User: The target is Regulator of nucleoside diphosphate kinase from Sunxiuqinia elliptica.

Target sequence: MLISTIDFDKITQQLRTIEQTYYTKFEFINMLREKLGKAQKVPPQEIPSDVVTMNSVVQLKQVNTTTVLNMKLVYPEWENIREHKLSIFSALGIAVFLSRIGDEVTYSTWKKDNQIKILDIPFQPEANGHFTVKTA

Starting minibinder: MNYEEKFGFKNAEKVNIKYDGDDITVYLERIKNEDGSEIYRAVAFVDGKAFLFYFSPEDDDVEEYVKEYLELQDL

This is the structural model for those sequences.
């Protein structure tokens, strides 16, 4: 798995802020920190175009269905599920993050286990020359 | 000790929701984004577990928004 240094640094900063703000440990923290720990850090210019990055638009479906969903993977303050903007601080958001086109990904909520397929990345910031969060 | 004291909430608004056989308690705080806009930061408790999410204060149908959020997680 490959992560840009920009995405790694910003996600890590936001995790520290949440952990300093709340006494409780949220369910997503362990999932996200595990994924960050497995990923190799690279400059944003070296991210392959088939990797889901922060601010990417992702096309996916539940395995064994034909219904397709497009969503944008965003930092938490930009979350709006009615605009199809899903935060990295969620089970589904973490599941799609750093996945590649064609991957089948399993993830669990408190309710059930899910399996999704990454169909396409209609927009990836890095593939479009956007190498900083502040320029987007 | 209540959740507000244990979890560090200040002026949190509390909403109780029934979703798919579960009782969910949601605490809402208004915070400012980096651009100065307001957003709700929500902490939901169900079965002793804590979840964090965000949405616009302009969404006055909080219970329906939370249900939509949870449904999205399970496609």
């Amino acid at each position: 798995m490959l992560i840009s240094t920009i995405d790694f640094d910003k996600i890590t900063q936001q995790l520290r802020t949440i952990e300093q703000t709340y006494y409780t440990k949220f369910e997503f923290i362990n999932m996200l920190r595990e994924k960050l720990g497995k990923a190799q850090k690279v400059p944003p210019q070296e991210i392959p175009s088939d990797v889901v990055t922060m601010n990417s638009v992702v096309q996916l479906k539940q395995v064994n269905t034909t219904t397709v969903l497009n969503m944008k993977l965003v930092y938490p303050e930009w979350e709006n599920i009615r605009e199809h903007k899903l935060s990295i601080f969620s089970a589904l958001g973490i599941a799609v993050f750093l996945s590649r086109i064609g991957d089948e990904v399993t993830y669990s909520t408190w309710k059930k286990d899910n399996q999704i397929k990454i169909l396409d990345i209609p927009f990836q910031p890095e593939a479009n020359g956007h190498f900083t969060v502040k320029t987007a | 000790m209540n959740y507000e004291e244990k979890f560090g909430f200040k002026n949190a608004e509390k909403v109780n929701i029934k979703y798919d056989g579960d009782d969910i308690t949601v605490y809402l705080e208004r915070i400012k984004n980096e651009d100065g806009s307001e957003i709700y930061r929500a902490v939901a408790f169900v079965d002793g577990k804590a979840f964090l999410f965000y949405f616009s204060p302009e969404d006055d149908d909080v219970e329906e928004y939370v249900k939509e959020y949870l449904e999205l997680q399970d496609l």

None of these binders has been made or assayed; all structures and binding effects are predictions.

What does F7L/F55Y/L75Y do?

Reply: The binder's Phe7, in helix 1, rests on target Thr24; Phe55, in strand 4, grazes target Glu79; terminal Leu75 meets target Leu92. Predicted affinity hardly moves, so the starting design remains the template. Tyr75 spreads across target Gln62, Leu69, Leu92 and Ile116, but lost contacts with target Glu27 and Arg82 may offset that.

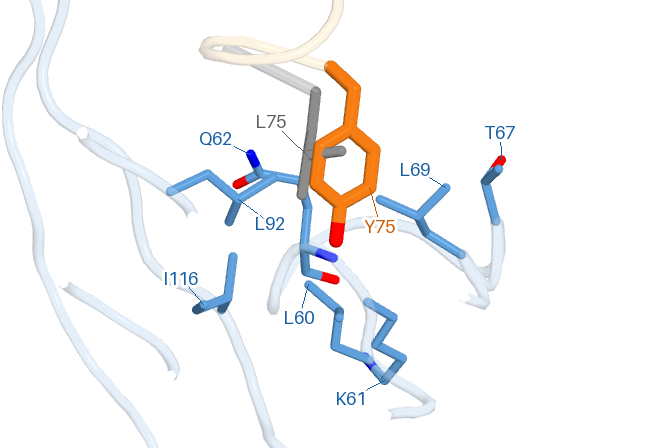
L75Y, with the old side chain gray, the new one orange and target residues, including Gln62, Leu92 and Ile116, blue. Only one of the repeated predictions is pictured each time, with dashes for its possible hydrogen bonds; some don't hold up in repeat predictions, and the text doesn't count them.

User: And F51Y/D74N?

Reply: Phe51, in strand 4, touches target Glu27 and Trp110, while Asp74, in helix 2, hydrogen-bonds to target Thr109 and Asn114. Predicted binding is about level, and the template stays. Tyr51 keeps target Trp110 and Asn74 keeps target Thr109, so these similar side chains probably do similar work.

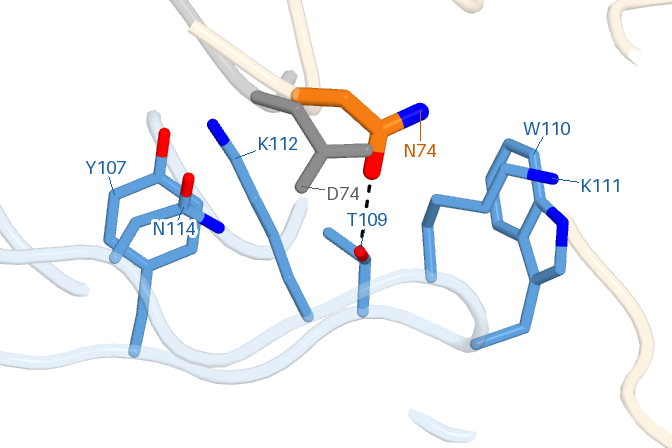
D74N beside target Thr109, Lys112 and Asn114.

User: What about E29K/D35L?

Reply: Glu29, in strand 2, hydrogen-bonds to target Tyr22, and loop residue Asp35 brushes target Trp78. The pair leaves predicted affinity much the same and is dropped. Lys29 loses the bond while Leu35 settles against target Trp78, possibly an even trade.

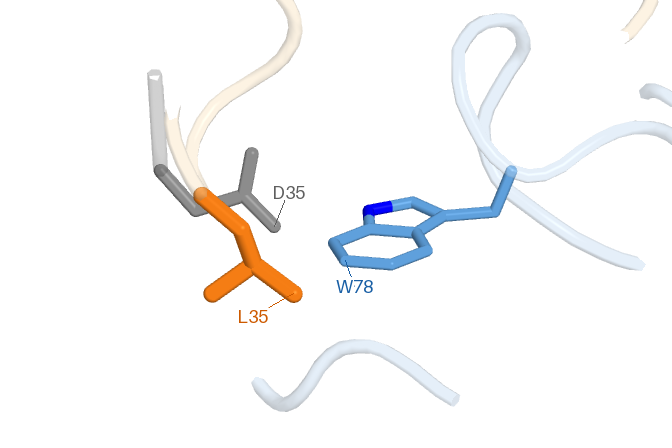
D35L beside target Trp78.

User: How does L72W/D74N fare?

Reply: In helix 2, Leu72 lies against target Ile81, Leu86 and Leu92, and Asp74 bonds to target Thr109 and Asn114. This variant is predicted to improve binding and becomes the template. Trp72 reaches target Leu69, Met71 and His84, while Asn74 makes only glancing contact. Broader coverage of this largely hydrophobic patch may help, though neither mutation is tried alone.

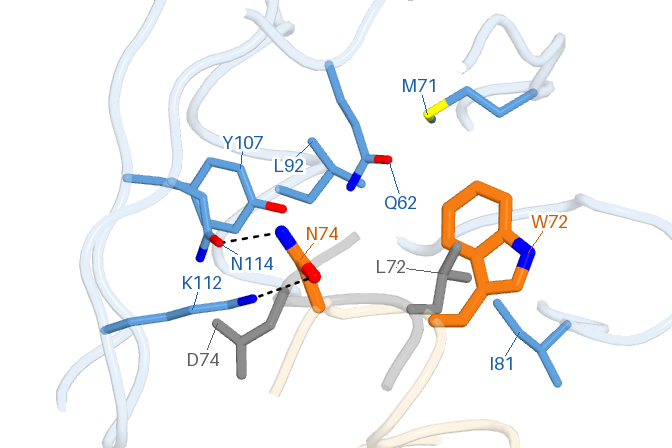
L72W/D74N among target Met71, Ile81, Leu92 and Lys112.

User: What happens with E5F/E68Q?

Reply: Glu5, in helix 1, skims target Tyr23; Glu68, in helix 2, forms a salt bridge with target Arg82. Predicted affinity falls, so the template stands. Phe5 finds no stable partner. Gln68 hydrogen-bonds to the arginine, but a neutral amide probably cannot replace the charge attraction.

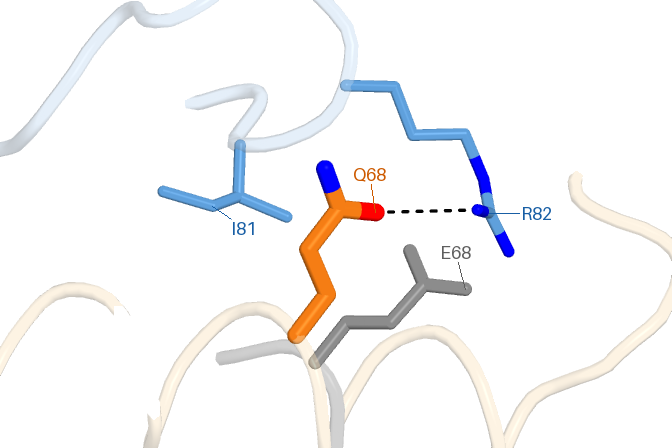
E68Q beside target Ile81 and Arg82.

User: And V43L/F51Y?

Reply: Val43, in strand 3, sits against target Tyr22 and Phe26, and Phe51 against target Trp110. Predicted affinity falls sharply, and neither mutation is kept. Leu43 loses target Tyr22, while Tyr51 adds a hydrogen bond to the backbone of target Trp110. Since F51Y is tolerated alongside D74N, the longer leucine is the likelier misfit.

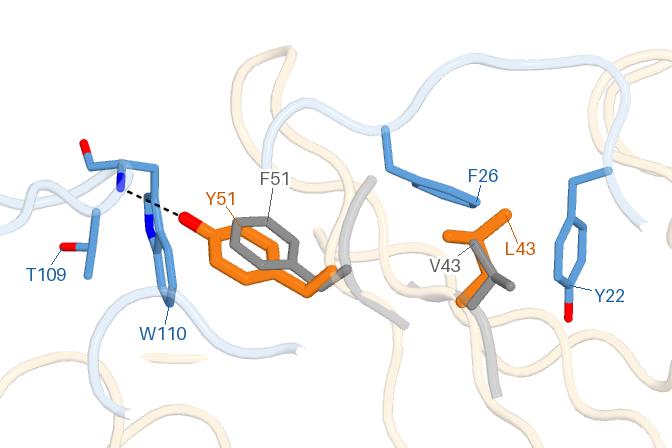
V43L/F51Y with target Tyr22, Phe26 and Trp110.

User: What does D59A/Y65R/L70G do?

Reply: Loop residue Asp59 pairs with target Arg82. In helix 2, Tyr65 contacts target Ile81 and Arg82, and Leu70 touches target Trp110. The variant is predicted to impair binding severely and is discarded. No reliable binding arrangement emerges, so new contacts are unknown. Removing an acid and adding a positive charge near target Arg82 could hurt, as could a helix-loosening glycine.

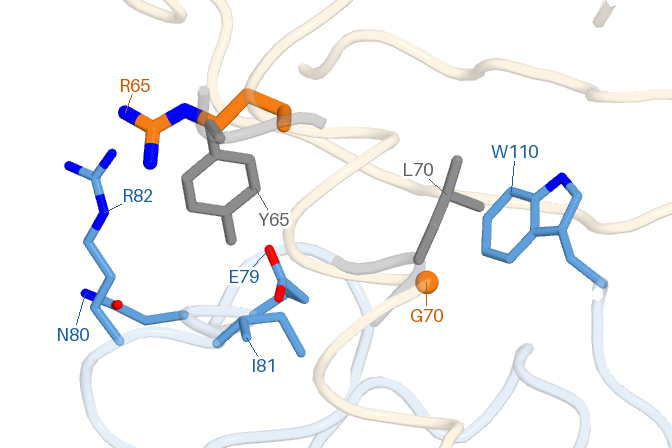
Y65R and L70G with target Ile81, Arg82 and Trp110.

User: How about L52F/E68S?

Reply: Leu52, in strand 4, nestles among target Ile18, Phe26, Phe28 and Phe89, and Glu68 pairs with target Arg82. Predicted affinity falls steeply, leaving the template unchanged. Phe52 keeps those neighbours and adds target Tyr22, but Ser68 loses the salt bridge. That loss, crowding by the ring, or both may be responsible.

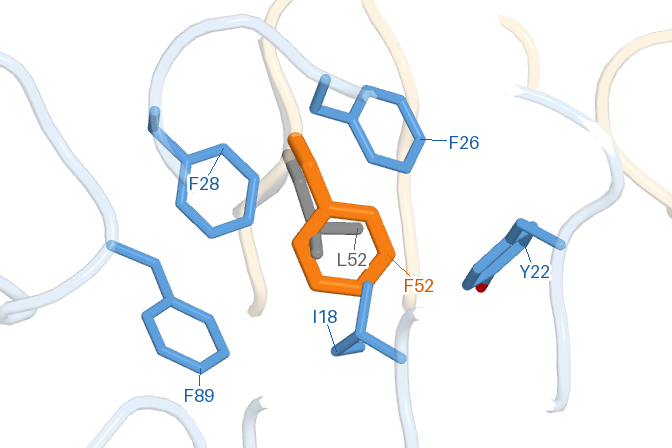
L52F among target Ile18, Tyr22, Phe26, Phe28 and Phe89.

User: And Y54K/E64Y?

Reply: Tyr54, in strand 4, rests on target Pro76 and Glu77; Glu64, in helix 2, just reaches target Arg82. These mutations are predicted to impair binding and are dropped. Lys54 retains the tyrosine's partners, while Tyr64 leans on target Arg82 and binder Glu68 loses its bridge there. The cost may lie in that bridge or the missing ring at position 54.

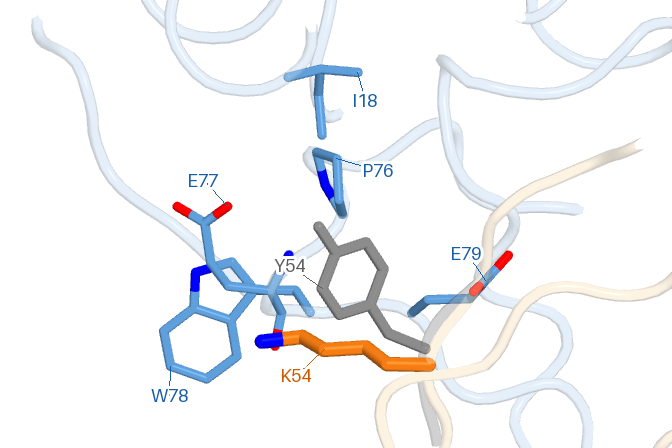
Y54K beside target Pro76, Glu77 and Glu79.

User: What comes of S56P/Q73L?

Reply: Loop residue Ser56 has no lasting contact, and Gln73, in helix 2, bonds through its backbone to target Tyr107. Predicted affinity rises, making this the template. Pro56 meets target Asn80, and Leu73 keeps the backbone bond. Proline may stiffen the loop and leucine may suit its fairly hydrophobic surroundings, but their contributions cannot be separated.

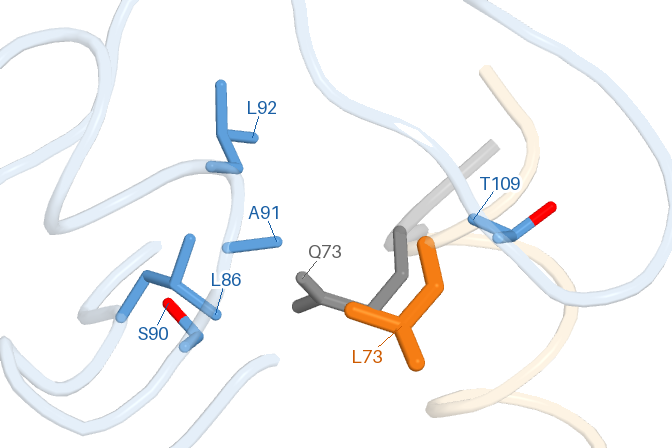
Q73L near target Ala91, Leu92 and Thr109.

User: What about F55T/E68K?

Reply: Phe55 lightly touches target Glu79, and Glu68 bridges to target Arg82. A large fall in predicted affinity rules the variant out. Thr55 has no steady partner, and Lys68 lies against target Ile81 and Arg82, probably turning attraction into repulsion.

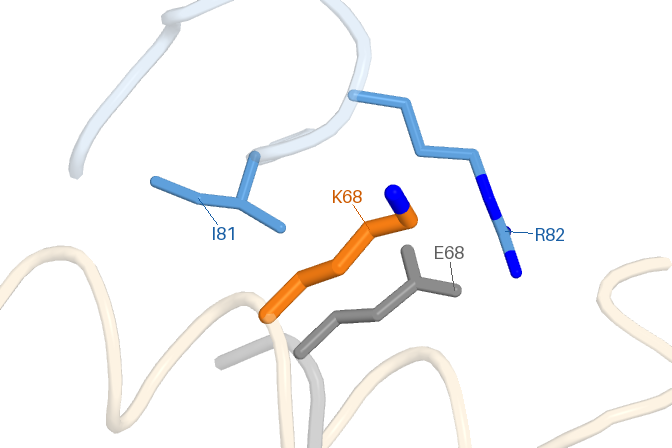
E68K beside target Ile81 and Arg82.

User: And F53H/Y69F?

Reply: Phe53, in strand 4, grazes target Glu79; Tyr69, in helix 2, rests on target Ile81. The pair is predicted to impair binding greatly, so the template holds. His53 hydrogen-bonds to target Glu79, which Phe69 also touches. These gains do not explain the result, though binder helix 1 loses contacts, perhaps because Phe53 supports the fold.

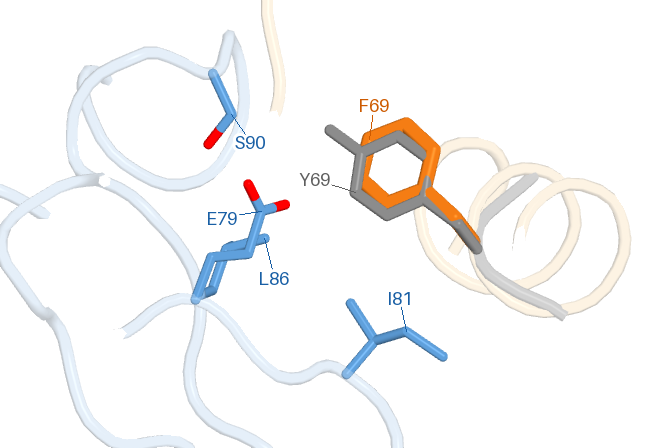
Y69F near target Glu79 and Ile81.

User: How does L52P/W72L do?

Reply: Leu52 touches target Ile18, Phe26 and Phe28, while Trp72 covers the patch around target Met71 and Ile81. Predicted affinity falls, and neither is carried forward. Pro52 loses target Ile18, and Leu72 keeps only target Met71 and Ile81. Thinner packing or proline's disruption of the strand could account for it.

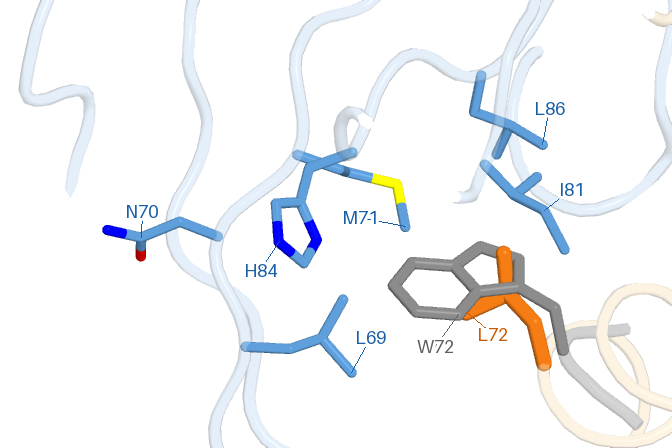
W72L among target Leu69, Met71, Ile81 and Leu86.

User: What of F53P/L75Y?

Reply: Phe53 has only its faint contact with target Glu79, and Leu75's backbone bonds to target Gln62. Predicted affinity falls far below that of the template, which stays. The binder shifts, bringing Pro53 onto target Tyr22, Phe26 and Phe28, and Tyr75 onto target Thr109 and Trp110. Proline lacks a backbone NH and plausibly distorts strand 4.

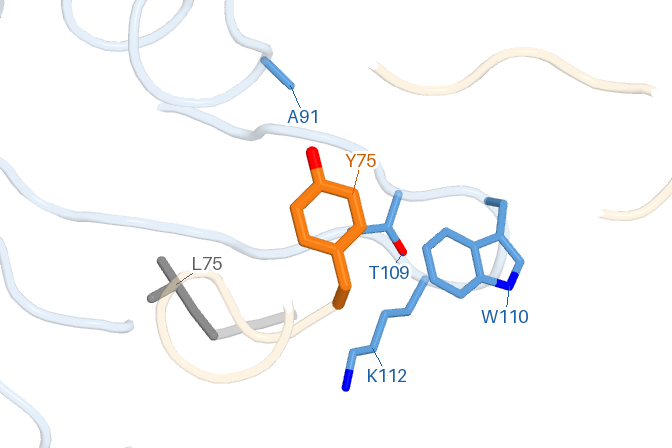
L75Y near target Thr109 and Trp110, with the old binder laid onto the new pose.

User: And V46F/Y65F/W72N?

Reply: Val46, in strand 3, touches target Trp110; Tyr65 hydrogen-bonds to the backbone of target Ile81; Trp72 covers its hydrophobic patch. This variant is predicted to impair binding heavily and is set aside. Phe46 keeps its partner, Phe65 loses the bond, and Asn72 retains only target Ile81. The missing hydroxyl and a polar group on a greasy surface may both contribute.

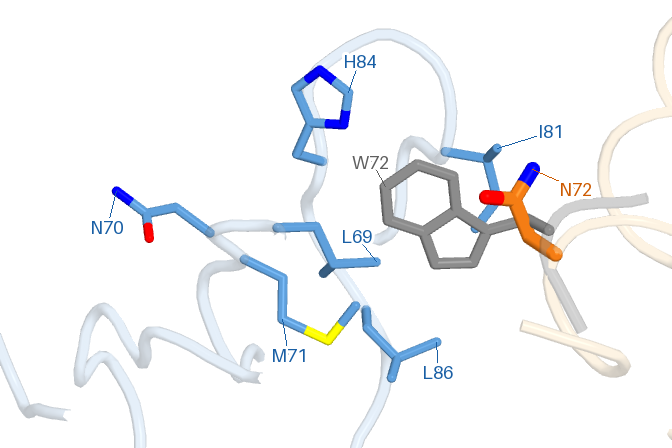
W72N among target Leu69, Met71, Ile81 and Leu86.

User: What does G8D/Y69D do?

Reply: Loop residue Gly8 brushes target Tyr23, and Tyr69 lies on target Ile81. Predicted affinity falls, so the template is retained. Asp8 holds no stable contact, and Asp69 sits near target Glu79, where like charges probably repel. Replacing glycine may also unsettle neighbouring helix 1, whose contacts change.

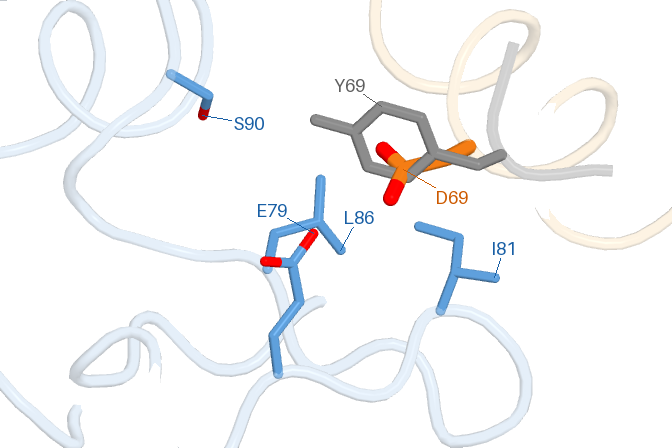
Y69D near target Glu79 and Ile81.

User: How about E29Q/F51Y/Y54H?

Reply: Glu29 bonds to target Tyr22, Phe51 touches target Trp110, and Tyr54 rests on target Pro76. Together the mutations are predicted to impair binding and are not kept. Gln29 loses its bond, Tyr51 gains one to the target backbone, and His54 keeps the tyrosine's contacts. The lost bond or smaller ring may matter, although E29K/D35L loses that bond without evident cost.

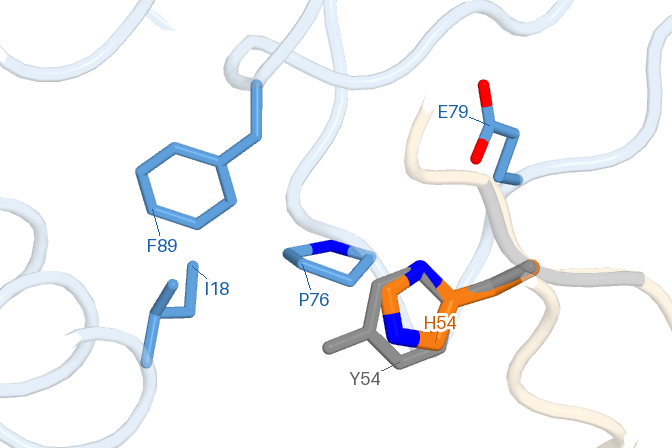
Y54H beside target Pro76 and Glu79.

User: And E5K/D35A/F51Y?

Reply: Glu5 and Asp35 have no steady partners in this template, and Phe51 touches target Trp110. Predicted affinity rises, and the variant becomes the template. Tyr51 bonds to the backbone of target Trp110, while Lys5 and Ala35 only skim the target. Binder Glu34 gains a salt bridge with target Lys10, so removing the adjacent Asp35 may help that loop settle, though no mutation is isolated.

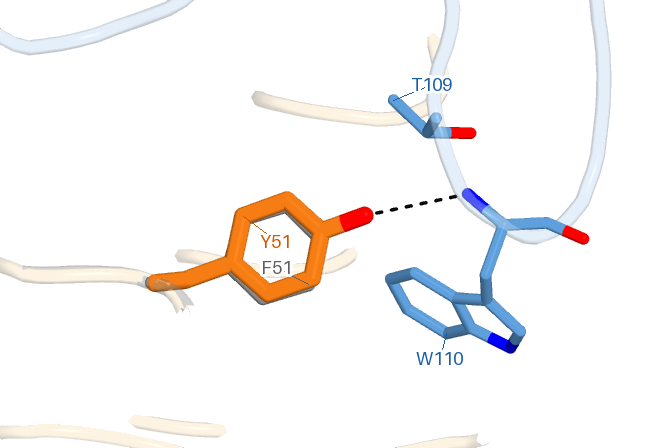
F51Y beside target Thr109 and Trp110.

User: What happens with Y51F/W72V?

Reply: Tyr51 has that backbone bond, and Trp72 contacts target Leu69, Met71, Ile81, Leu86 and Leu92. Predicted affinity is essentially unchanged, and the template stays. Phe51 loses the bond but still touches target Trp110, while Val72 merely grazes target Ile81 and Tyr107. The contacts do not explain this tolerance, which suggests that neither the hydroxyl nor the large indole ring is essential here.

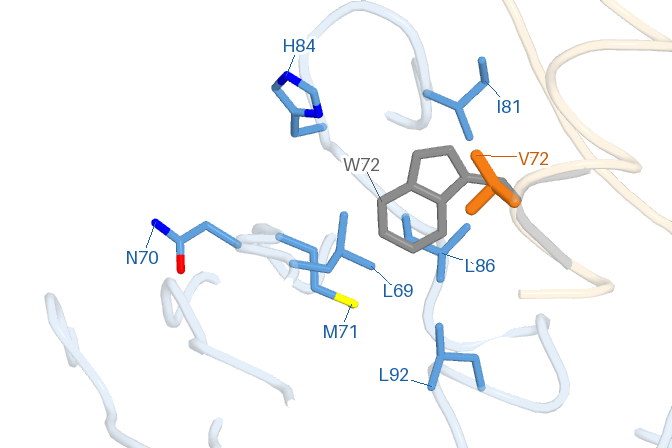
W72V among target Met71, Ile81, Leu86 and Leu92.

User: Which design is best overall?

Reply: The template carrying E5K/D35A/F51Y/S56P/L72W/Q73L/D74N, which is predicted to bind far better than the start, with a confidently modelled interface.

Its sequence: MNYEKKFGFKNAEKVNIKYDGDDITVYLERIKNEAGSEIYRAVAFVDGKAYLFYFPPEDDDVEEYVKEYLEWLNL

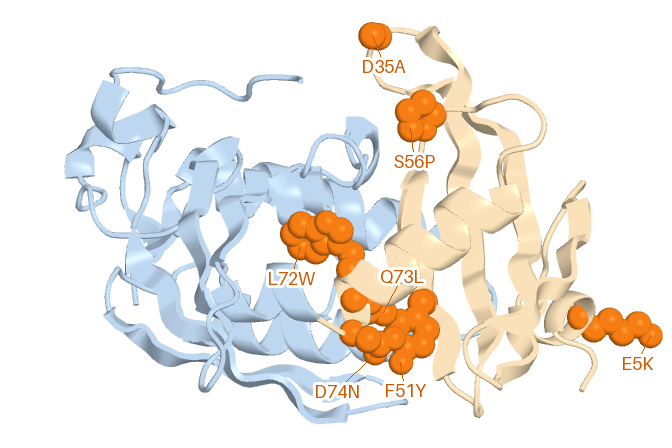
The whole final complex, with the target pale blue, the binder pale orange and side chains that differ from the start as orange spheres.

User: What does this target want from a binder?

Reply: Because the mutations come in groups, lessons about single positions are inferences. The predictions favor moderately sized hydrophobic side chains, Val43 and Leu52, against the target's aromatic patch around Phe26. They also favor an aromatic ring at binder position 51 on target Trp110, and Tyr54 on target Pro76.

In helix 2, they favor Tyr65 and Tyr69 on target Ile81 and an acid at position 68 facing target Arg82; every variant replacing Glu68 has lower predicted affinity. Position 72 appears to suit a hydrophobic residue, with tryptophan retained but valine tolerated alongside Y51F. Binder Pro56 and Leu73 are favored as a pair.

The predictions argue against proline in strand 4, replacing binder Phe53, a small polar residue at position 72, positive charge near target Arg82 and negative charge near target Glu79.